Biochemist: The target is the tail fiber assembly protein of Escherichia coli: MTTRKGQRQNSLPHHGILEREAWVTDTERQQAEELEVARQQRKERVDQAMKSIDLINLKLRAGRSLTPEETAKLNAVLDYIDELNALDISTEPEISWPETPPEME

The starting nanobody, numbered sequentially along its chain, is: QVQLVESGGGLVQAGGSLRLSCAASGLTGSYEAMGWFRQAPGKEREFVAAISRRGSTDYADSVKGRFTISRDNSKNTQYLQMNSLKPEDTAVYYCAALARIPGSSTGLEVYWGQGTQVTVSS

Here is the predicted structure of the unmutated complex.
Amino acid sequence: MTTRKGQRQNSLPHHGILEREAWVTDTERQQAEELEVARQQRKERVDQAMKSIDLINLKLRAGRSLTPEETAKLNAVLDYIDELNALDISTEPEISWPETPPEME
Amino acid sequence: QVQLVESGGGLVQAGGSLRLSCAASGLTGSYEAMGWFRQAPGKEREFVAAISRRGSTDYADSVKGRFTISRDNSKNTQYLQMNSLKPEDTAVYYCAALARIPGSSTGLEVYWGQGTQVTVSS
Repeated sequence: MTTRKGQRQNSLPHHGILEREAWVTDTERQQAEELEVARQQRKERVDQAMKSIDLINLKLRAGRSLTPEETAKLNAVLDYIDELNALDISTEPEISWPETPPEME
Repeated sequence: QVQLVESGGGLVQAGGSLRLSCAASGLTGSYEAMGWFRQAPGKEREFVAAISRRGSTDYADSVKGRFTISRDNSKNTQYLQMNSLKPEDTAVYYCAALARIPGSSTGLEVYWGQGTQVTVSS
């Protein structure tokens, strides 16, 4: 842990408290940064999944019915997205990301 | 404002070829997919071909092996090469693009061109 130091005389009895408070603040900052990284990782996985169904999405929005293969791919990718969004990334020390479905290839 | 402009339609004899172009302008980013739909008189609009931003393609069964869709990533433009044309290919051909709605991080919308007539004479 690195604390800012001017060359002050440490006559105050609270030096350990200041380091503890700074350390707790640094810990809170580190936890927030880790959560943000996890959010970005989830966002990237969701974005890639959405891109994998862009042709299906175009057809659906244009009013076309899907083939059984297109429907199976759509459902598999949407289930994967639901699984990603259901992860509790705020309380897990290590996130177990779901495997990408074969249909995304 | 997003605009799609088709070109390349016209009259051609059966067995001939045409190349359609569709240029997109006014996008705030890239499109995610582009494609072609067609509508013959008295029929519902039907899917012809599509291509994703990453280059994946799909075709209606009736045009597989005869039509080829491609794109120029640098120009937000797609092309439909139509070979071995048949009278049943006669239709108005519409360009479509799936793209991000301006100002939305997740919203997508389909934008349509005005259509270009393709007529195949027997």

Structural biologist: All the structures and binding changes here are computed predictions, not lab measurements.

Biochemist: True or false: changing the binder's leucine 98 to asparagine loosens binding.

Structural biologist: True, it is predicted to bind less tightly. In CDR3, Leu98 rests against the target's Asp54, Asn57 and Leu58. Asparagine may be too polar beside that leucine, but the variant has no reliable pose to confirm this.

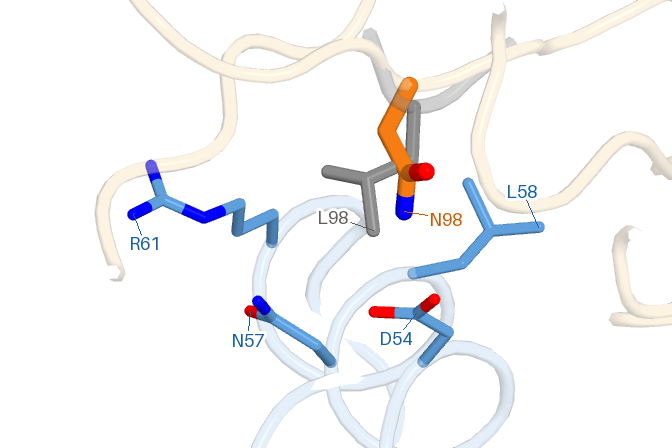
Leucine 98 to asparagine, overlaid on the baseline pose near target Asp54, Asn57, Leu58 and Arg61, with the old side chain gray, the new one orange and target residues blue. Only one of the repeated predictions is pictured each time, with dashes for its possible hydrogen bonds; the description keeps to bonds found in a majority of the models.

Biochemist: Is binding impaired by glycine 35 to phenylalanine?

Structural biologist: Yes, the prediction is weaker binding. Gly35, in CDR1, only grazes the target's Leu58. The variant cannot be placed with confidence, perhaps because there is no room for a ring.

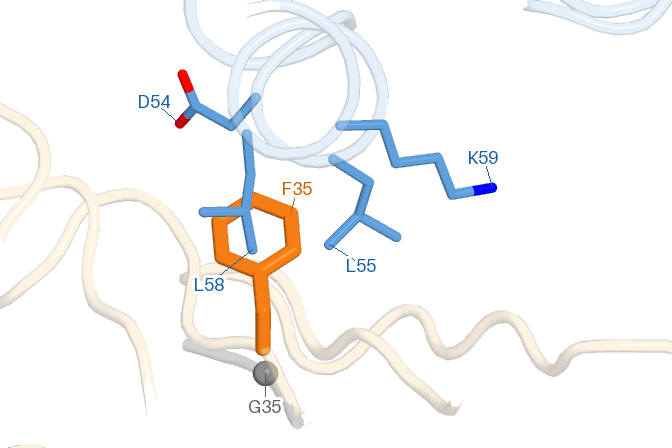
Glycine 35 to phenylalanine, overlaid on the baseline pose near target Leu55 and Leu58.

Biochemist: Should I prioritize alanine 33 to leucine?

Structural biologist: No, expected binding falls. CDR1's Ala33 sits against the target's Asp54 and Leu58. The variant's pose is uncertain, but I suspect leucine overfills a space that suits a methyl group.

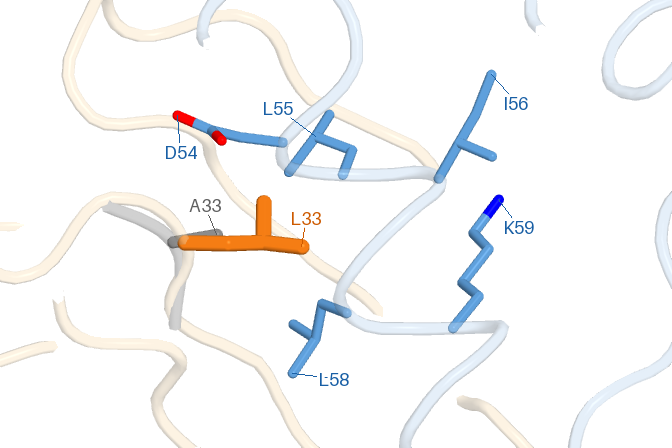
Alanine 33 to leucine, overlaid on the baseline pose near target Asp54 and Leu58.

Biochemist: Imagine the baseline with only threonine 57 to arginine. How would its affinity compare?

Structural biologist: Predicted affinity is comparable. Either side chain at this CDR2 position just brushes the target's Leu55, and the new charge finds no partner. We keep threonine.

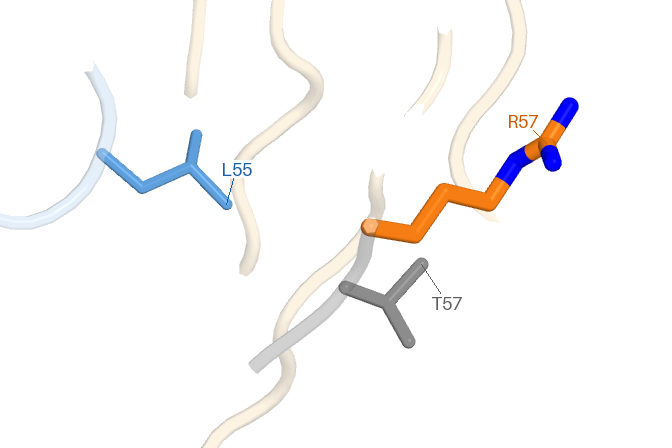
Threonine 57 to arginine, beside target Leu55.

Biochemist: What's the verdict on aspartate 58 to phenylalanine?

Structural biologist: Unfavorable, with weaker predicted binding and no dependable pose. The binder's Asp58, in CDR2, forms a salt bridge with the target's Lys59, though it also lies near the target's negative Glu70. Losing the bridge probably costs more than relieving that repulsion gains.

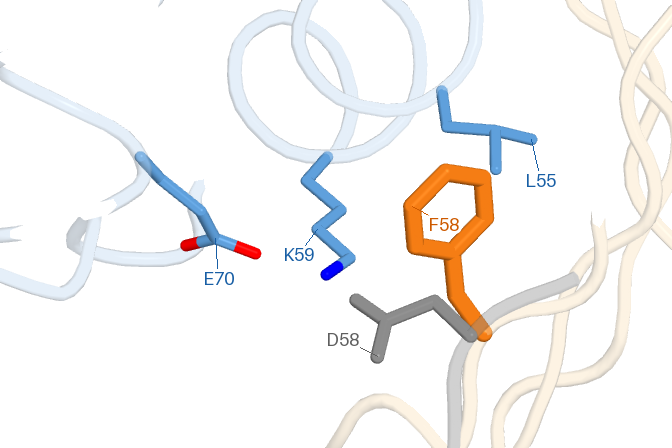
Aspartate 58 to phenylalanine, overlaid on the baseline pose near target Lys59 and Glu70.

Biochemist: True or false: leucine 98 to isoleucine binds less tightly than the baseline.

Structural biologist: True, according to the prediction, and no convincing pose emerges. Isoleucine is just as hydrophobic, so polarity alone cannot explain this position. Its branch near the backbone may fit poorly against the target's Asp54, Asn57 and Leu58.

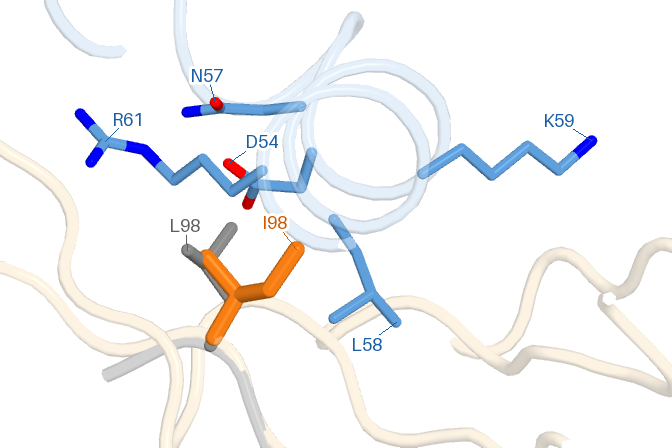
Leucine 98 to isoleucine, overlaid on the baseline pose near target Asp54, Asn57 and Leu58.

Biochemist: Does serine 52 to histidine impair binding?

Structural biologist: Yes, computed binding drops. The binder's small Ser52, in CDR2, lies against the target's Leu55. A ring may crowd that contact, though the variant's placement is too uncertain to tell.

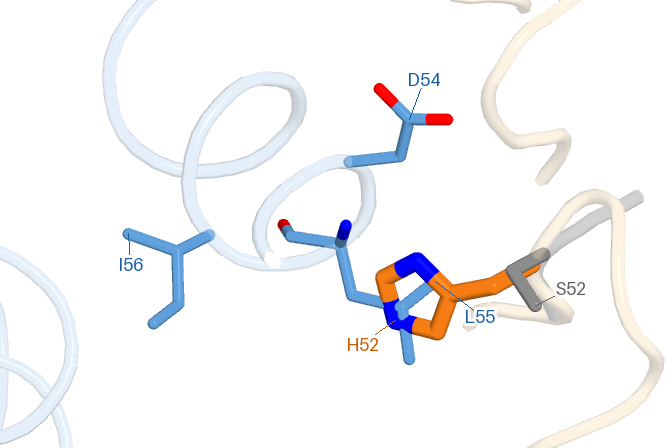
Serine 52 to histidine, overlaid on the baseline pose near target Asp54, Leu55 and Ile56.

Biochemist: Is arginine 54 to glutamate worth prioritizing?

Structural biologist: Yes, predicted binding rises. CDR2's Arg54 leans on the target's Lys51 and hydrogen bonds to its backbone, but both are positive. Glutamate keeps the packing and trades the hydrogen bond for a salt bridge, which likely explains the gain.

Other contacts shift too. The binder's Arg53 is no longer near Lys51, its Arg100 pairs with target Asp54, and its Thr106 meets target Met50, while its Ala33 and Leu98 lose some packing. This becomes the baseline.

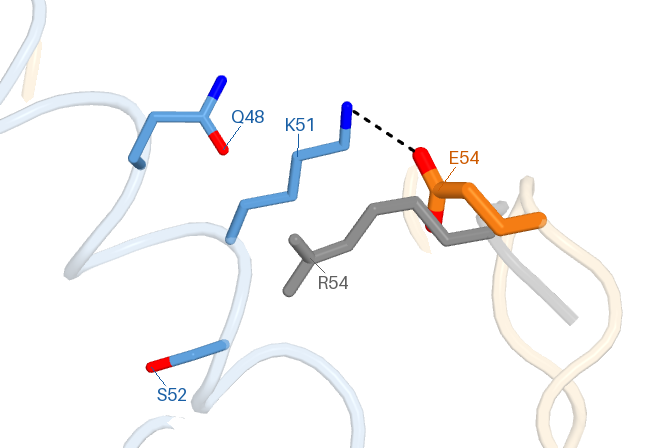
Arginine 54 to glutamate, with target Gln48, Lys51 and Ser52.

Biochemist: Suppose the next design differs only by leucine 108 to tyrosine. What happens to affinity?

Structural biologist: It is predicted to be higher. In this baseline, CDR3's Leu108 touches the target's Met50 and Asn57, and its backbone hydrogen bonds to target Arg61. Tyrosine keeps that bond and lies against Met50 and Arg61, whose long side chains plausibly suit a broad ring. The binder's Ala33 and Leu98 recover their packing, while its Phe37 and Glu54 lose some. We carry tyrosine forward.

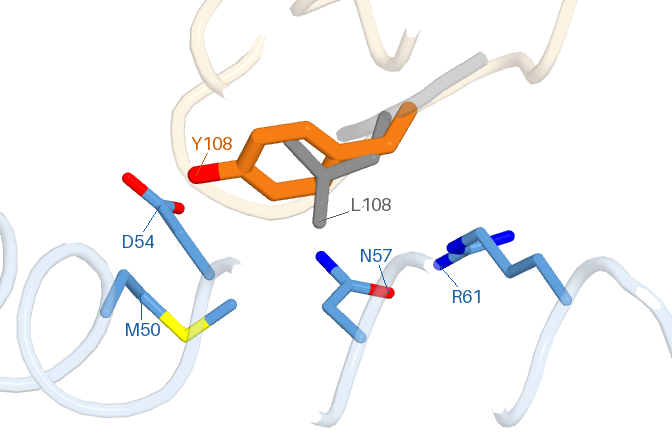
Leucine 108 to tyrosine, with target Met50, Asp54, Asn57 and Arg61.

Biochemist: And the verdict on tyrosine 108 to phenylalanine?

Structural biologist: Neutral, with predicted binding about the same. Phenylalanine preserves the contacts with the target's Met50 and Arg61 and also reaches its Asn57. That suggests the ring matters more than the hydroxyl. Tyrosine stays.

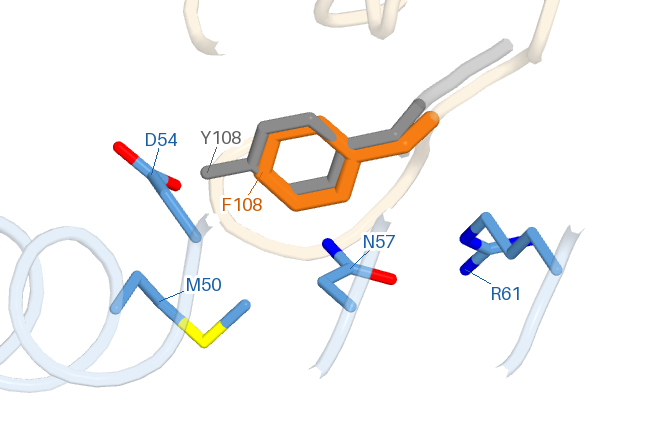
Tyrosine 108 to phenylalanine, with target Met50, Asn57 and Arg61.

Biochemist: True or false: glycine 35 to isoleucine weakens binding.

Structural biologist: True, and the predicted loss is large. Glycine's light touch on the target's Leu58 might look like a gap to fill, yet isoleucine, like phenylalanine, leaves no trustworthy pose. The close approach may depend on having little or no side chain here.

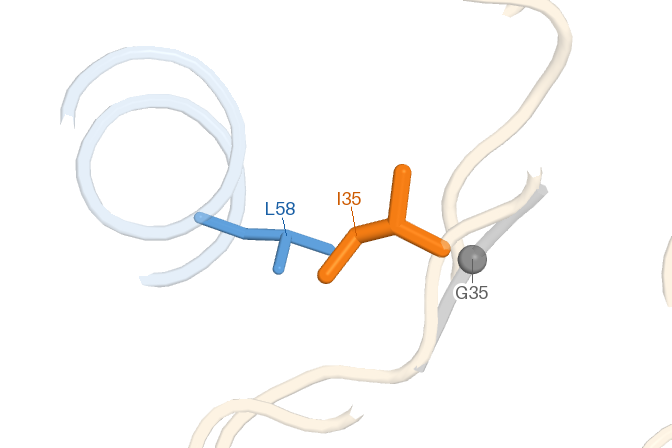
Glycine 35 to isoleucine, overlaid on the baseline pose near target Leu58.

Biochemist: Is binding impaired by glutamate 32 to arginine?

Structural biologist: Not at all, it is predicted to improve. CDR1's Glu32 puts a negative charge near the target's Asp54. Arginine packs against that aspartate and forms a salt bridge, apparently turning repulsion into attraction. The binder's Glu54 also settles back against target Lys51. This design is the new baseline.

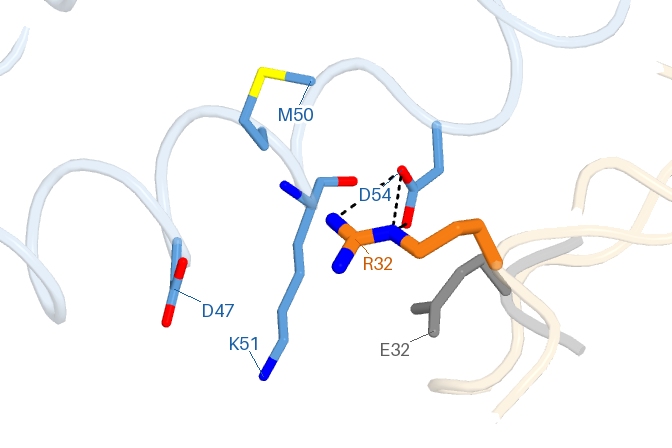
Glutamate 32 to arginine, with target Asp47, Met50, Lys51 and Asp54.

Biochemist: With that baseline, should I prioritize tyrosine 108 to phenylalanine?

Structural biologist: There's no particular reason to, as expected binding is about level. The binder's Tyr108 now only skims the target's Arg61, whereas phenylalanine packs against both Arg61 and Met50. The fuller contact brings no clear benefit, so we keep tyrosine.

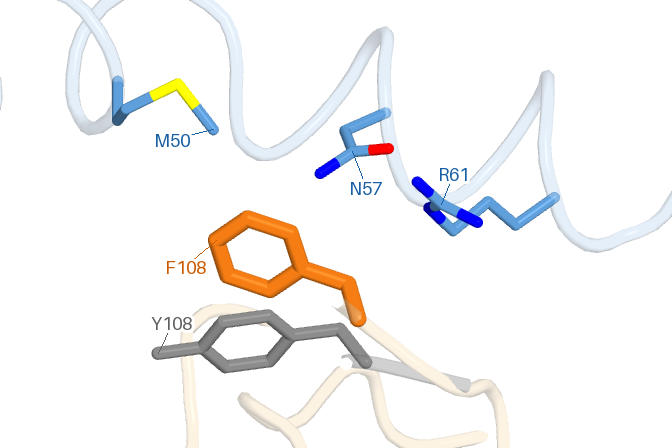
Tyrosine 108 to phenylalanine, with target Met50, Asn57 and Arg61.

Biochemist: Picture the baseline with just glycine 35 to tyrosine. How does affinity compare?

Structural biologist: Predicted affinity is far lower, with no credible pose. All three bulky replacements, aliphatic or aromatic, do worse than glycine, which points to crowding near the target's Leu58 or within the nanobody itself.

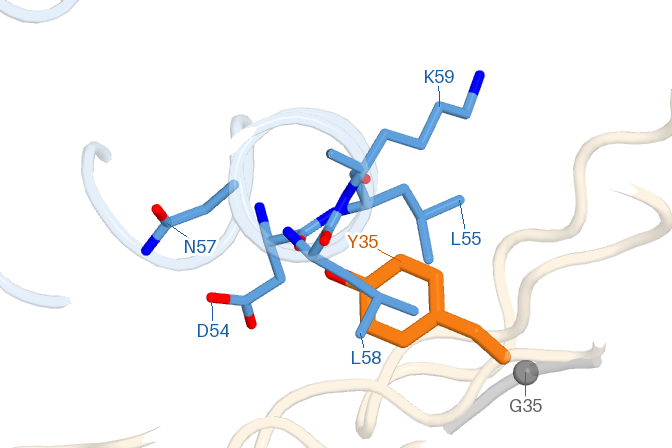
Glycine 35 to tyrosine, overlaid on the baseline pose near target Leu55, Leu58 and Lys59.

Biochemist: What's the verdict on leucine 98 to glycine?

Structural biologist: Favorable, as predicted binding improves. Leu98 packs against the target's Asn57 and Leu58, while glycine keeps only a faint contact with Leu58. The gains come further along CDR3: Arg100 forms a salt bridge with target Asp47 and rests on target Met50, and Ser105 hydrogen bonds to target Asn85.

My inference is that glycine gives the loop room or flexibility to settle differently. Asparagine and isoleucine, tried on the starting design, would lose leucine's fit without offering that freedom. Glycine joins the baseline.

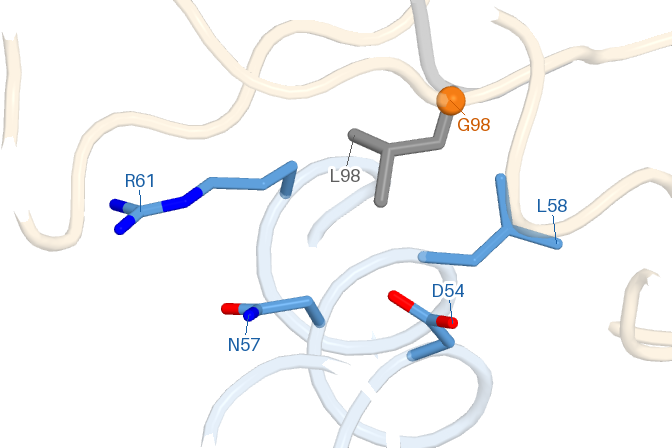
Leucine 98 to glycine, with target Asp54, Asn57, Leu58 and Arg61.

Biochemist: True or false: in this setting, tyrosine 108 to phenylalanine binds less tightly.

Structural biologist: False, predicted binding is roughly equal. Tyr108 now hydrogen bonds to the side chain and backbone of the target's Asp54 and packs against its Asn57. Phenylalanine loses those bonds, keeps the packing and makes a backbone hydrogen bond to target Arg61, which may compensate. The baseline stands.

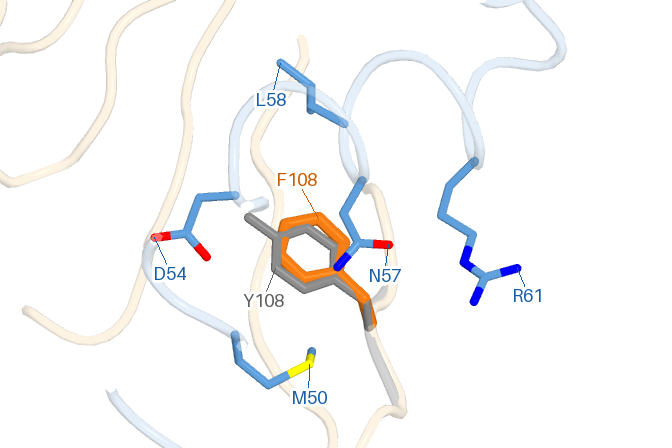
Tyrosine 108 to phenylalanine, with target Asp54, Asn57 and Arg61.

Biochemist: Does arginine 53 to tyrosine impair binding?

Structural biologist: No, it is preserved in the prediction. Neither residue at this CDR2 position makes a lasting contact with the target. The binder's neighboring Glu54 loses its packing on target Lys51 at no evident cost. Arginine stays.

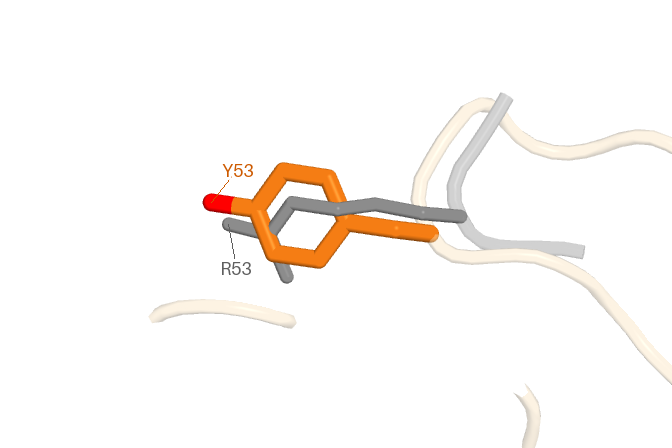
Arginine 53 to tyrosine, with no target residue close enough to draw.

Biochemist: Should I put serine 105 to leucine ahead of the baseline?

Structural biologist: Nothing argues for it, since computed binding is about unchanged. In CDR3, leucine swaps serine's hydrogen bond to the target's Asn85 for packing against its Val46, Ile81 and Asn85. The binder's Phe37 gains contact with target Leu58, while its Tyr108 loses the bond to the backbone of target Asp54. These changes seem to cancel, and we keep serine.

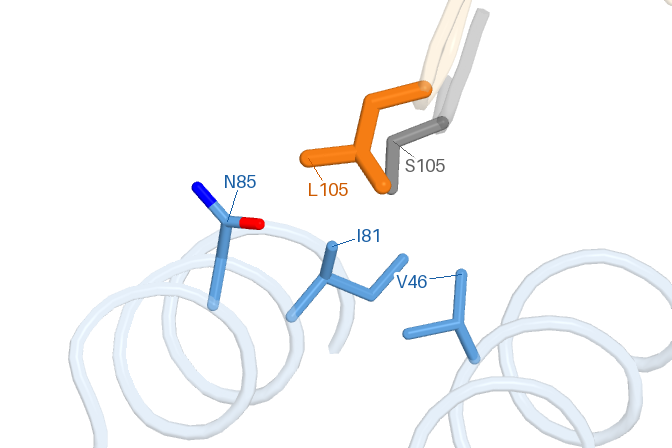
Serine 105 to leucine, with target Val46, Ile81 and Asn85.

Biochemist: Imagine changing only arginine 100 to leucine. How would affinity compare?

Structural biologist: It is predicted to be lower. Arg100 pairs with the target's Asp47 and lies along its Met50. Leucine cannot make the salt bridge and scarcely reaches Met50. The binder's Ser105 also loses target Asn85, and its Thr106 loses target Leu78, so arginine probably anchors this stretch of CDR3. We retain it.

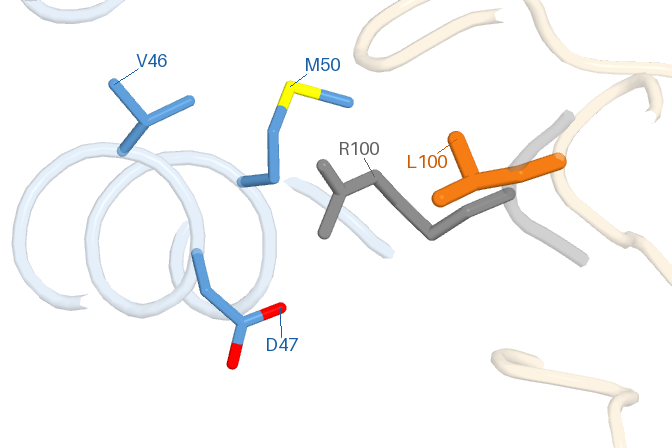
Arginine 100 to leucine, with target Val46, Asp47 and Met50.

Biochemist: Which design is best overall?

Structural biologist: The one combining arginine 54 to glutamate, leucine 108 to tyrosine, glutamate 32 to arginine and leucine 98 to glycine. It has a confidently modeled interface and far better predicted binding than the start.

Its sequence is: QVQLVESGGGLVQAGGSLRLSCAASGLTGSYRAMGWFRQAPGKEREFVAAISREGSTDYADSVKGRFTISRDNSKNTQYLQMNSLKPEDTAVYYCAAGARIPGSSTGYEVYWGQGTQVTVSS

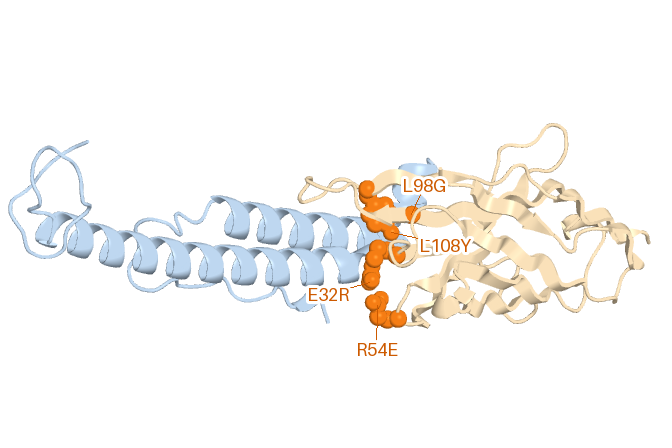
The whole final complex, with the target pale blue, the binder pale orange and side chains that differ from the start as orange spheres.

Biochemist: So what does this target want from a binder?

Structural biologist: The predictions favor complementary charges along its mostly helical site: arginines at binder positions 32 and 100 for target Asp54 and Asp47, and acidic residues at binder positions 54 and 58 for target Lys51 and Lys59. They also favor an aromatic ring at binder position 108, with or without a hydroxyl, and glycine at 98, which appears to let CDR3 reach further across the target.

The binder's Thr106 covers target Met50, Leu78 and Ile81, its Val110 meets target Leu58 and Arg61, and its framework Phe37, Phe47 and Trp112 lie against target Lys59, Ala62 and Arg64, though none of these binder residues is tested by an edit. Binder positions 53, 57 and 105 tolerate the substitutions tried.

The predictions argue against like charges facing target Lys51 or Asp54, and against trading the salt bridges at binder positions 58 and 100 for hydrophobic groups. Near the target's Leu55 and Leu58, they favor keeping the binder's Ala33, Ser52 and especially Gly35 small.